# Mutations in a minibinder against flagellar FliJ

The target is the flagellar FliJ protein from Bacillales: MVQYTYRFDNILSVREQEKQQTEAAYKEAVRSFEEIATTLYELLKKKEDLITYQNDRLAVGATIDEIHHFSTFITTLERTIAEVQQKVVQARTKMNYHEQKLLEKNLEIRKFEKMREKDLAIFKAEQDKVEMLYLDELSSLMYYKKEFR

The starting binder is the first reference: MIEELEELAQSDSEAVRVMAKIMLELIRQGGSLRSLLIFLNIFIKQEKNPEHKSAFREAAEEVEERIEREQ

Co-folded model of the target and the binder:
């Protein structure tokens, strides 16, 4: 039996390799986004808790030094939140970029896979035709021999 | 989903407001729904307030349905 070889298998193999590299980059971008987004949310909740605590202390007569300390800490926390918020935007952009590249690679691979399906069907039809011609010739030869034995 | 996020953007919680606004901006910029779902699941896992957690979960379910429709 003649082994089928798709003429674009080398290209498909290269595209699959490129897809795996893009998948790795996408997964890393997702992990980075998750980490940074989680950090942002934790900082925001810490700020909320701190403001609630400050209000509770005011209700029971916190000292001026204590209130100043809370205000300074909240201000510092707000600056950190702004910095992390910018990192979330950057991580999101990076993740979206790699996701788009992965989609493009999957579409390219699917295109070549469909072409391979068609090419395989043509190959099988040609093999069937060659086999039919051989069997026809063999049948004719056996009939001819029988007639002139 | 946008209406739910817009309501969350007016929450009494600054954390919820900021997160909802980031998610709305992600949608505005044409970010993928899968990225949005990842973001929502992080906050569902981390959020301690049952009302906020439920709101994030409802938004996540709508995003999942929308992803399925676009397949």
């Amino acid at each position: 039996m003649v082994q089928y070889t798709y003429r674009f298998d080398n290209i498909l193999s290269v595209r699959e390799q490129e897809k795996q590299q893009t998948e790795a980059a996408y997964k890393e971008a997702v992990r980075s986004f998750e980490e940074i987004a989680t950090t942002l949310y934790e900082l925001l909740k810490k700020k909320e808790d701190l403001i609630t605590y400050q209000n509770d202390r005011l209700a029971v007569g916190a000292t001026i030094d204590e209130i100043h300390h809370f205000s300074t800490f909240i201000t510092t926390l707000e600056r950190t939140i702004a910095e992390v918020q910018q990192k979330v935007v950057q991580a999101r952009t990076k993740m979206n970029y790699h996701e788009q590249k992965l989609l493009e690679k999957n579409l390219e691979i699917r295109k070549f896979e469909k072409m391979r399906e068609k090419d395989l069907a043509i190959f099988k039809a040609e093999q069937d035709k060659v086999e039919m011609l051989y069997l026809d010739e063999l049948s004719s030869l056996m009939y001819y021999k029988k007639e002139f034995r | 989903m946008i209406e739910e996020l817009e309501e969350l953007a007016q929450s009494d919680s600054e954390a919820v407001r900021v997160m909802a606004k980031i998610m709305l901006e992600l949608i505005r910029q044409g970010g993928s729904l899968r990225s949005l779902l990842i973001f929502l699941n992080i906050f569902i896992k981390q959020e301690k307030n049952p009302e906020h957690k439920s709101a994030f979960r409802e938004a996540a379910e709508e995003v999942e349905e929308r992803i399925e429709r676009e397949q």

All structures and binding outcomes here are computed predictions, not assay measurements.

## F43K

After the F43K mutation, does binding to the target go down?

Yes, predicted binding falls sharply. The binder's Phe43 rests against target Tyr41, whereas the lysine candidate cannot be placed reliably on the target. A charged side chain probably suits this aromatic neighbour poorly.

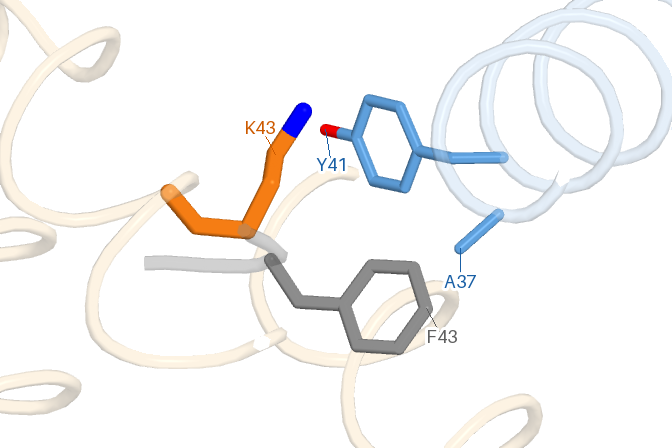
F43K near target Ala37 and Tyr41, with the old side chain gray, the new one orange and target residues blue. Throughout, dashed lines are the polar contacts of just the one model drawn; the text follows the consensus of the predictions, so the two can differ.

## I42V

Is binding increased, decreased or unchanged by I42V?

Increased, in the prediction. Binder Ile42 touches target Glu34 and Thr38, while valine touches Ala37 and Thr38. Binder Ile38 also reaches target Met95, so the smaller side chain may let the helix sit more snugly. This candidate becomes the reference.

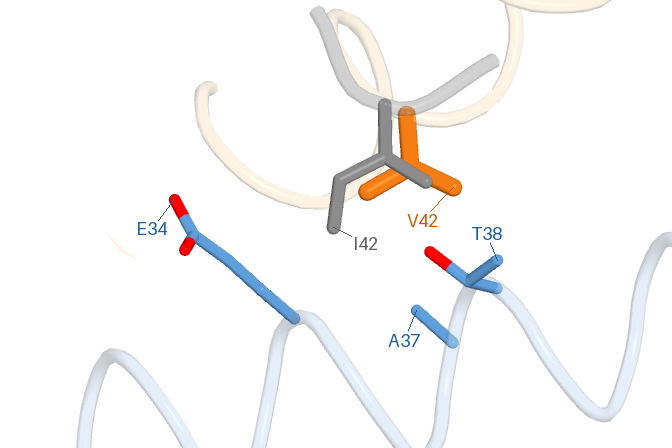
I42V beside target Glu34, Ala37 and Thr38.

## S35Q

What happens to binding when the binder carries S35Q?

Predicted binding stays about level. Glutamine keeps serine's contact with target Met95 but exchanges those with Phe33 and Arg92 for hydrogen bonds to Asn96 and Glu99. Gains and losses may cancel, and the mutation is not kept.

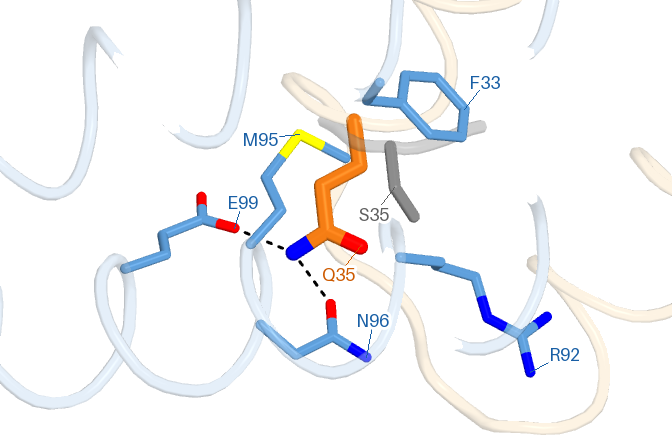
S35Q among target Phe33, Arg92, Met95, Asn96 and Glu99.

## I22P, R34A, F39I and V42L

True or false: together, I22P, R34A, F39I and V42L weaken binding?

True, it is predicted to weaken. Binder position 39 keeps target Phe33 but loses Ala37 and Val88, and position 42 trades target Ala37 and Thr38 for Glu34. Proline may also distort the binder's second helix, but no single mutation can be blamed.

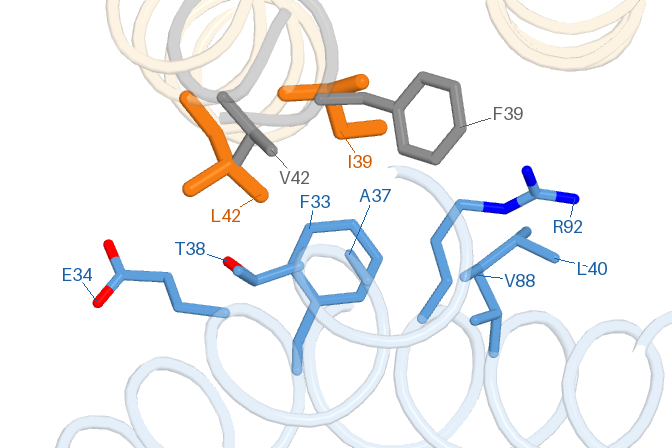
V42L and F39I near target Phe33, Glu34, Ala37, Thr38 and Val88.

## Q71R

Is binding preserved in the Q71R candidate?

Yes, modelled binding is essentially preserved. Neither glutamine nor arginine at the binder's last position makes lasting contact with the target, which probably explains the indifference. The reference stays.

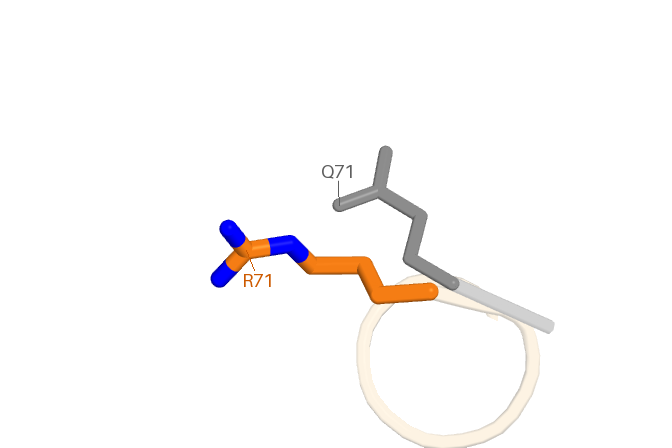
Q71R, with no target residue close enough to draw.

## A15R, V18L, F39W and E47L

Does binding drop after A15R, V18L, F39W and E47L?

Yes, it is predicted to drop steeply. In the reference, binder Ala15 and Val18 meet target Leu44, binder Phe39 fits against target Phe33, Ala37 and Val88, and binder Glu47 hydrogen-bonds to target Tyr41. The candidate has no dependable bound arrangement. Crowding and the removal of a polar group are plausible causes that cannot be separated here.

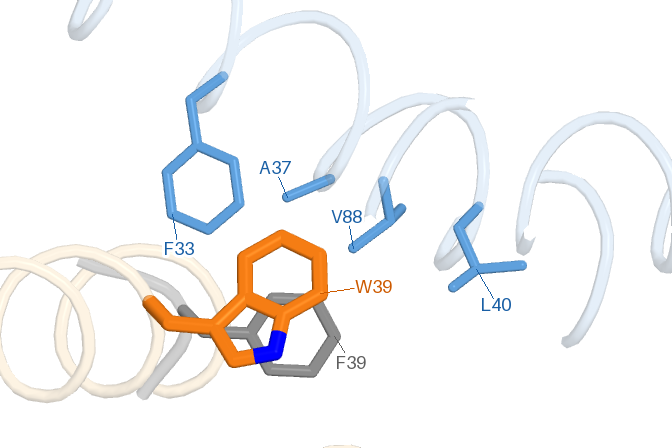
F39W with target Phe33, Ala37, Leu40 and Val88.

## I38M

Would you class binding with I38M as increased, decreased or unchanged?

Decreased, by a large predicted margin. Binder Ile38 spans target Val30, Phe33, Glu34 and Met95, but methionine retains only Met95. Both side chains are hydrophobic, so isoleucine's branched shape probably matters.

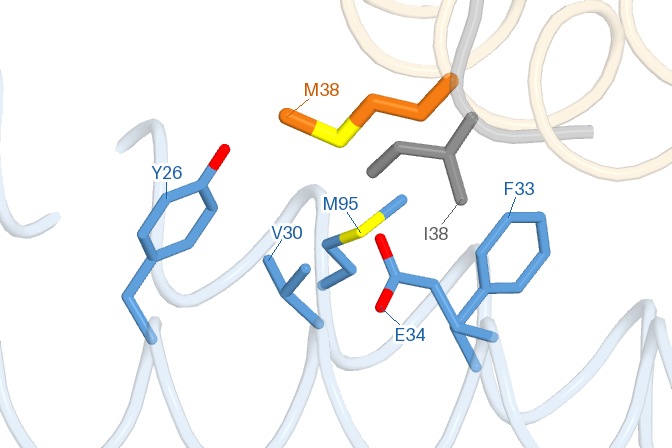
I38M among target Tyr26, Val30, Phe33, Glu34 and Met95.

## A15G

How does binding respond when the binder carries A15G?

It is expected to deteriorate. Binder Ala15 nestles against target Leu44 and Lys45, while glycine holds no stable contact. Removing the methyl group probably costs both packing and helix stability.

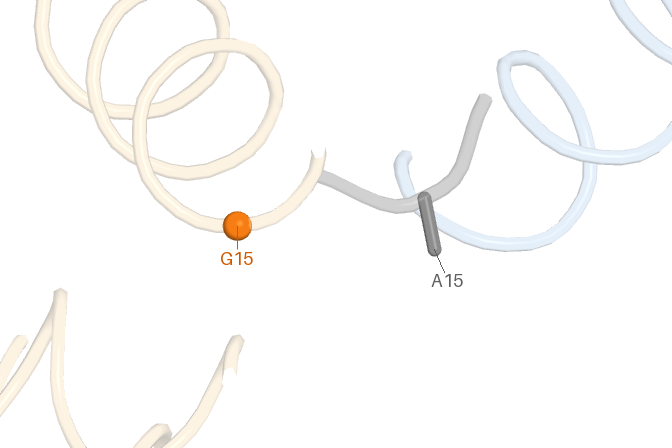
A15G, with the old binder laid onto the new pose and no target residue near enough to draw.

## G31N

True or false: G31N makes this a weaker binder?

True, computed binding is weaker. Gly31, in a binder loop, only grazes target Arg92 and Asn96, and asparagine grazes Asn96 alone. These faint contacts explain little. The loop may need a backbone shape that glycine adopts more easily.

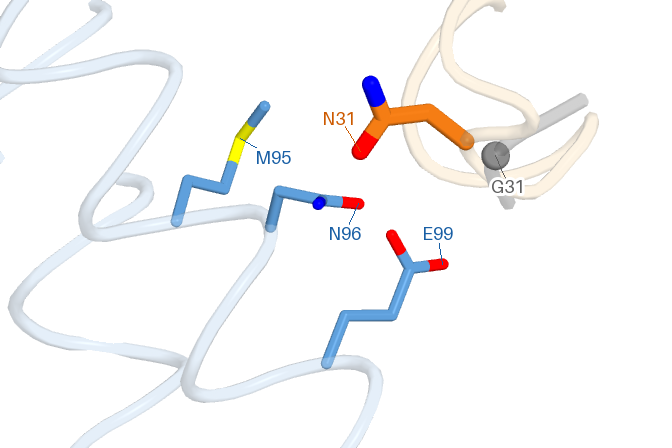
G31N near target Met95, Asn96 and Glu99, with the old binder laid onto the new pose.

## S13H, Q29Y, S35I and Q46K

Does the candidate with S13H, Q29Y, S35I and Q46K preserve binding?

Yes, predicted binding is much the same. Binder positions 13 and 29 give up hydrogen bonds to target Glu48 and Arg92, and the new Ile35 lies against target Met95 and Asn96. Binder Lys46 adds a salt bridge to target Glu42 and a backbone hydrogen bond with Tyr41, perhaps offsetting the losses. None of these mutations is kept.

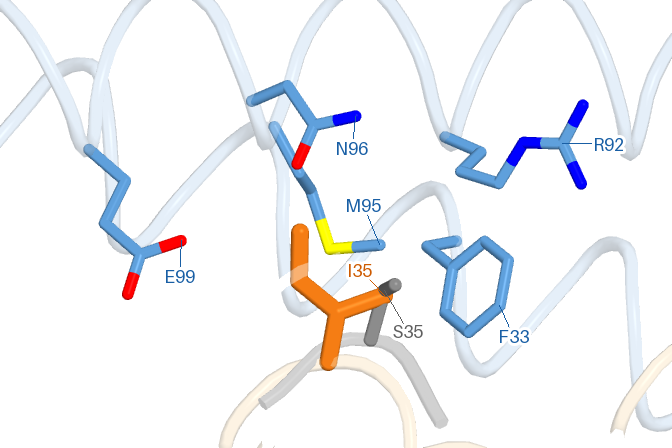
S35I with target Phe33, Arg92, Met95, Asn96 and Glu99.

## F39R

After the F39R mutation, does binding fall?

Yes, it falls in the prediction. Arginine leaves the hydrophobic patch of target Phe33, Ala37 and Val88 and forms a salt bridge with Glu34. The binder shifts, and its Glu14 loses a salt bridge to target Lys47. New charge pairing apparently cannot replace the ring's packing.

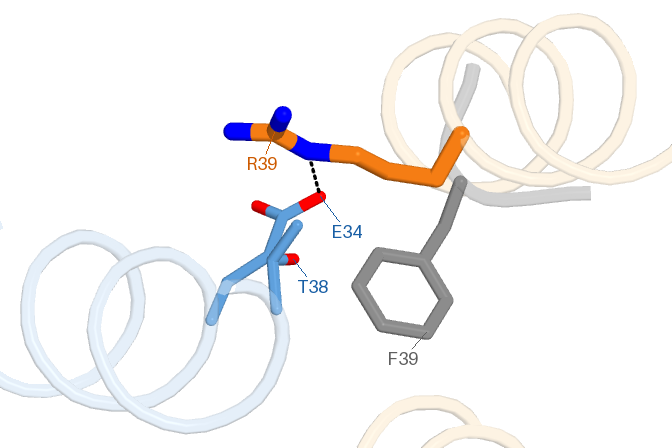
F39R near target Glu34 and Thr38, with the old binder laid onto the new pose.

## A15F

Does A15F leave binding increased, decreased or unchanged?

Greatly decreased, according to the prediction. Phenylalanine keeps target Leu44 and Lys45 and adds Tyr41. However, binder Ser13 loses its hydrogen bond to target Glu48, and binder Ser35 parts from target Phe33 and Met95. The ring may be too bulky to fit without disturbing the wider interface.

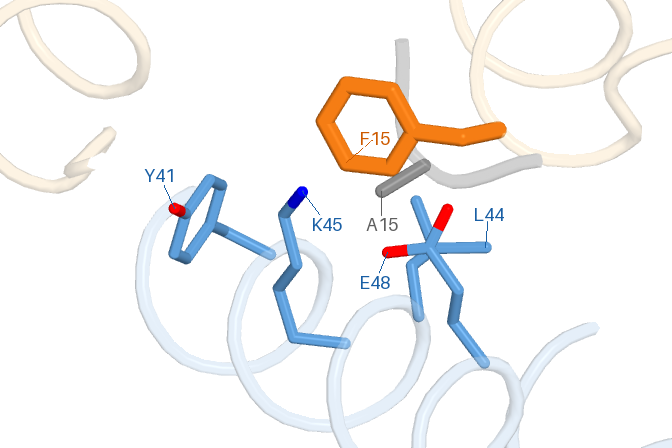
A15F beside target Tyr41, Leu44, Lys45 and Glu48.

## L26G

What becomes of binding when the binder carries L26G?

Predicted binding improves greatly. Binder Leu26 presses against target Arg92, which glycine merely brushes. Binder Ile22 gains a backbone hydrogen bond to that arginine as binder Gln29 loses its own bond to it, and binder Ser35 bonds to target Asn96. Removing leucine may give the arginine access to the helix backbone. This candidate, which retains I42V, becomes the reference.

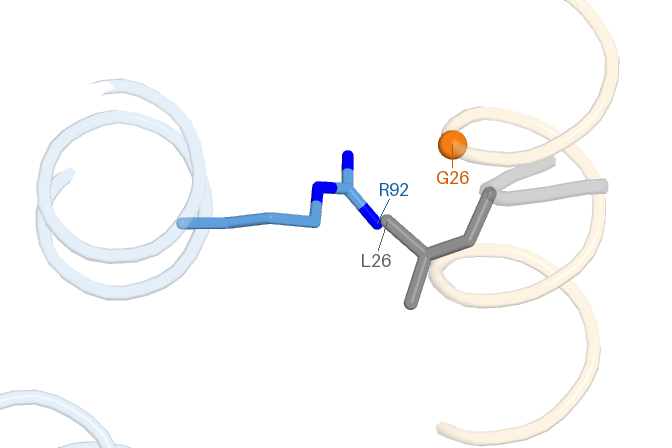
L26G next to target Arg92.

## F39V

True or false: F39V loosens the binder's hold on the target?

True, modelled binding weakens. Valine still touches target Phe33 but loses the ring's contacts with Ala37 and Val88. A hydrophobic side chain here seems to need enough reach as well.

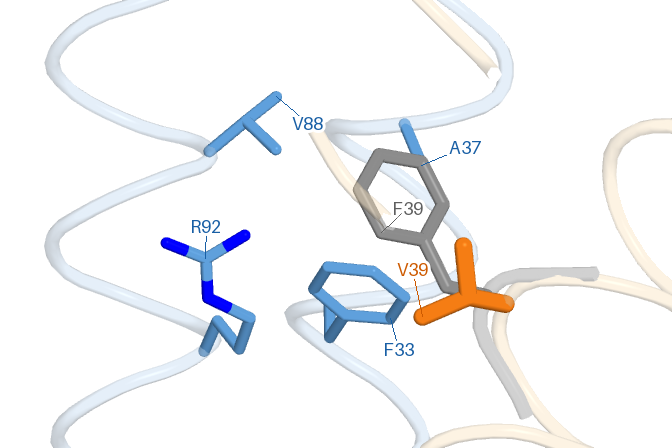
F39V with target Phe33, Ala37, Val88 and Arg92.

## S32N, S35T, V42N and E47W

Is binding maintained with S32N, S35T, V42N and E47W?

No, predicted binding is much reduced. In the reference, binder Ser32, Ser35 and Glu47 hydrogen-bond to target Glu99, Asn96 and Tyr41 respectively, and binder Val42 sits against target Glu34, Ala37 and Thr38. The candidate yields no trustworthy complex, so it is unclear which change matters most.

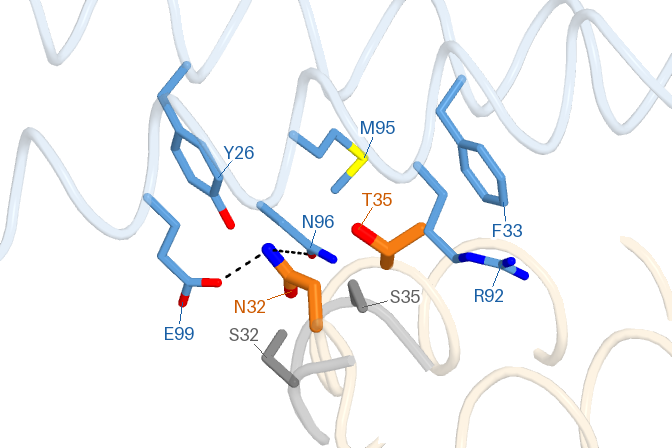
S35T and S32N near target Tyr26, Met95, Asn96 and Glu99.

## I22Q, S35N, F43I and F56W

Does binding go down after I22Q, S35N, F43I and F56W?

No, it is predicted to go up. Binder Asn35 adds hydrogen bonds to target Tyr26 and Glu99 while keeping Asn96 and Met95. Binder Gln22 bonds to target Arg92 but gives up isoleucine's contact with Gln85. Target Tyr41 stays packed against binder position 43 and gains a hydrogen bond from binder Trp56. The richer polar network may explain the gain, though no mutation is isolated. All four join the reference.

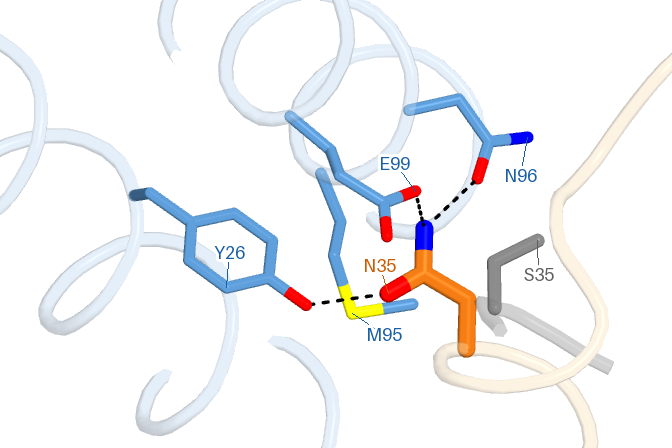
S35N among target Tyr26, Met95, Asn96 and Glu99.

## Q22M, R34K, N35L and I38W

With Q22M, R34K, N35L and I38W, is binding increased, decreased or unchanged?

Computed binding is sharply decreased. Binder Met22 adds packing against target Leu40, Gln85 and Val88, and binder Trp38 reaches target Phe33. However, binder Leu35 touches target Tyr26, Asn96 and Glu99 without asparagine's hydrogen bonds. Unsatisfied polar groups or tryptophan's bulk could be responsible, but their effects cannot be told apart.

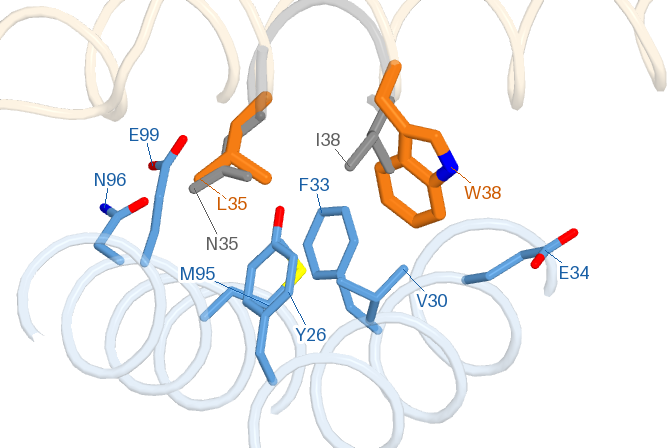
N35L and I38W near target Tyr26, Val30, Phe33, Asn96 and Glu99.

## E14W

What does carrying E14W do to binding?

It is expected to stay about level. Tryptophan loses the salt bridge to target Lys47 but keeps the packing against Leu44 and Lys47 and the backbone hydrogen bond to Glu48. The charge appears dispensable, and the reference stays.

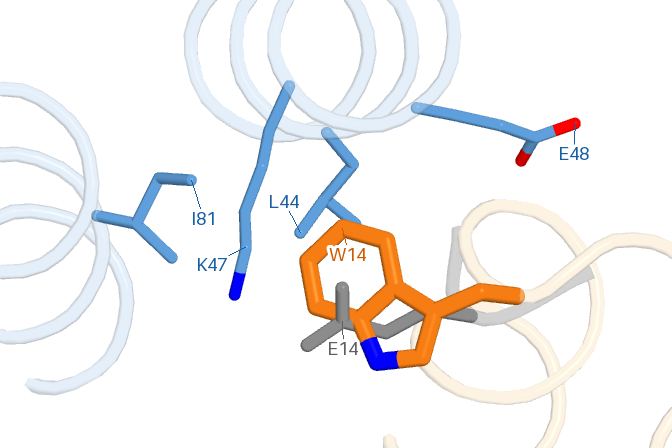
E14W beside target Leu44, Lys47, Glu48 and Ile81.

## E14D

True or false: E14D weakens binding?

False, predicted binding barely shifts. The shorter aspartate loses both the salt bridge and the packing at target Leu44 and Lys47. The backbone hydrogen bond to target Glu48 persists, suggesting that it matters more than the side chain. The mutation is not kept.

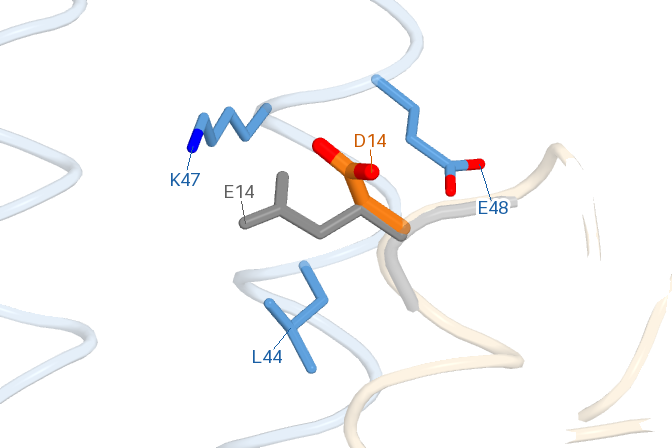
E14D with target Leu44, Lys47 and Glu48.

## What FliJ wants from a binder

The highest-ranked candidate carries I22Q, L26G, S35N, I42V, F43I and F56W. It has a confidently modelled interface and is predicted to bind far better than the start.

Its sequence is: MIEELEELAQSDSEAVRVMAKQMLEGIRQGGSLRNLLIFLNVIIKQEKNPEHKSAWREAAEEVEERIEREQ

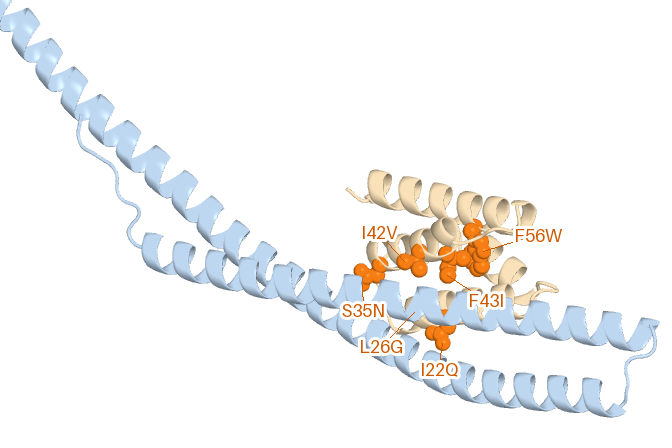
The final complex, with the target pale blue, the binder pale orange and side chains that differ from the start as orange spheres.

The predictions favor closely sized hydrophobic side chains on the binder: Ala15 against target Leu44 and Lys45, Ile38 against target Val30 and Glu34, Phe39 against target Phe33, and Val42 against target Ala37 and Thr38. Position 43 suits a nonpolar partner for target Tyr41.

Around this core, they favor glycine over leucine at binder position 26, near target Arg92. As a group, they also favor binder Gln22, Asn35 and Trp56, which hydrogen-bond to target Arg92, the patch around Asn96, and Tyr41 respectively. Binder positions 14 and 71 tolerate the replacements tried.

The changes to avoid in the binder, by these predictions, are glycine or a bulky ring at 15, asparagine at 31, methionine at 38, a small or charged side chain at 39, and lysine at 43.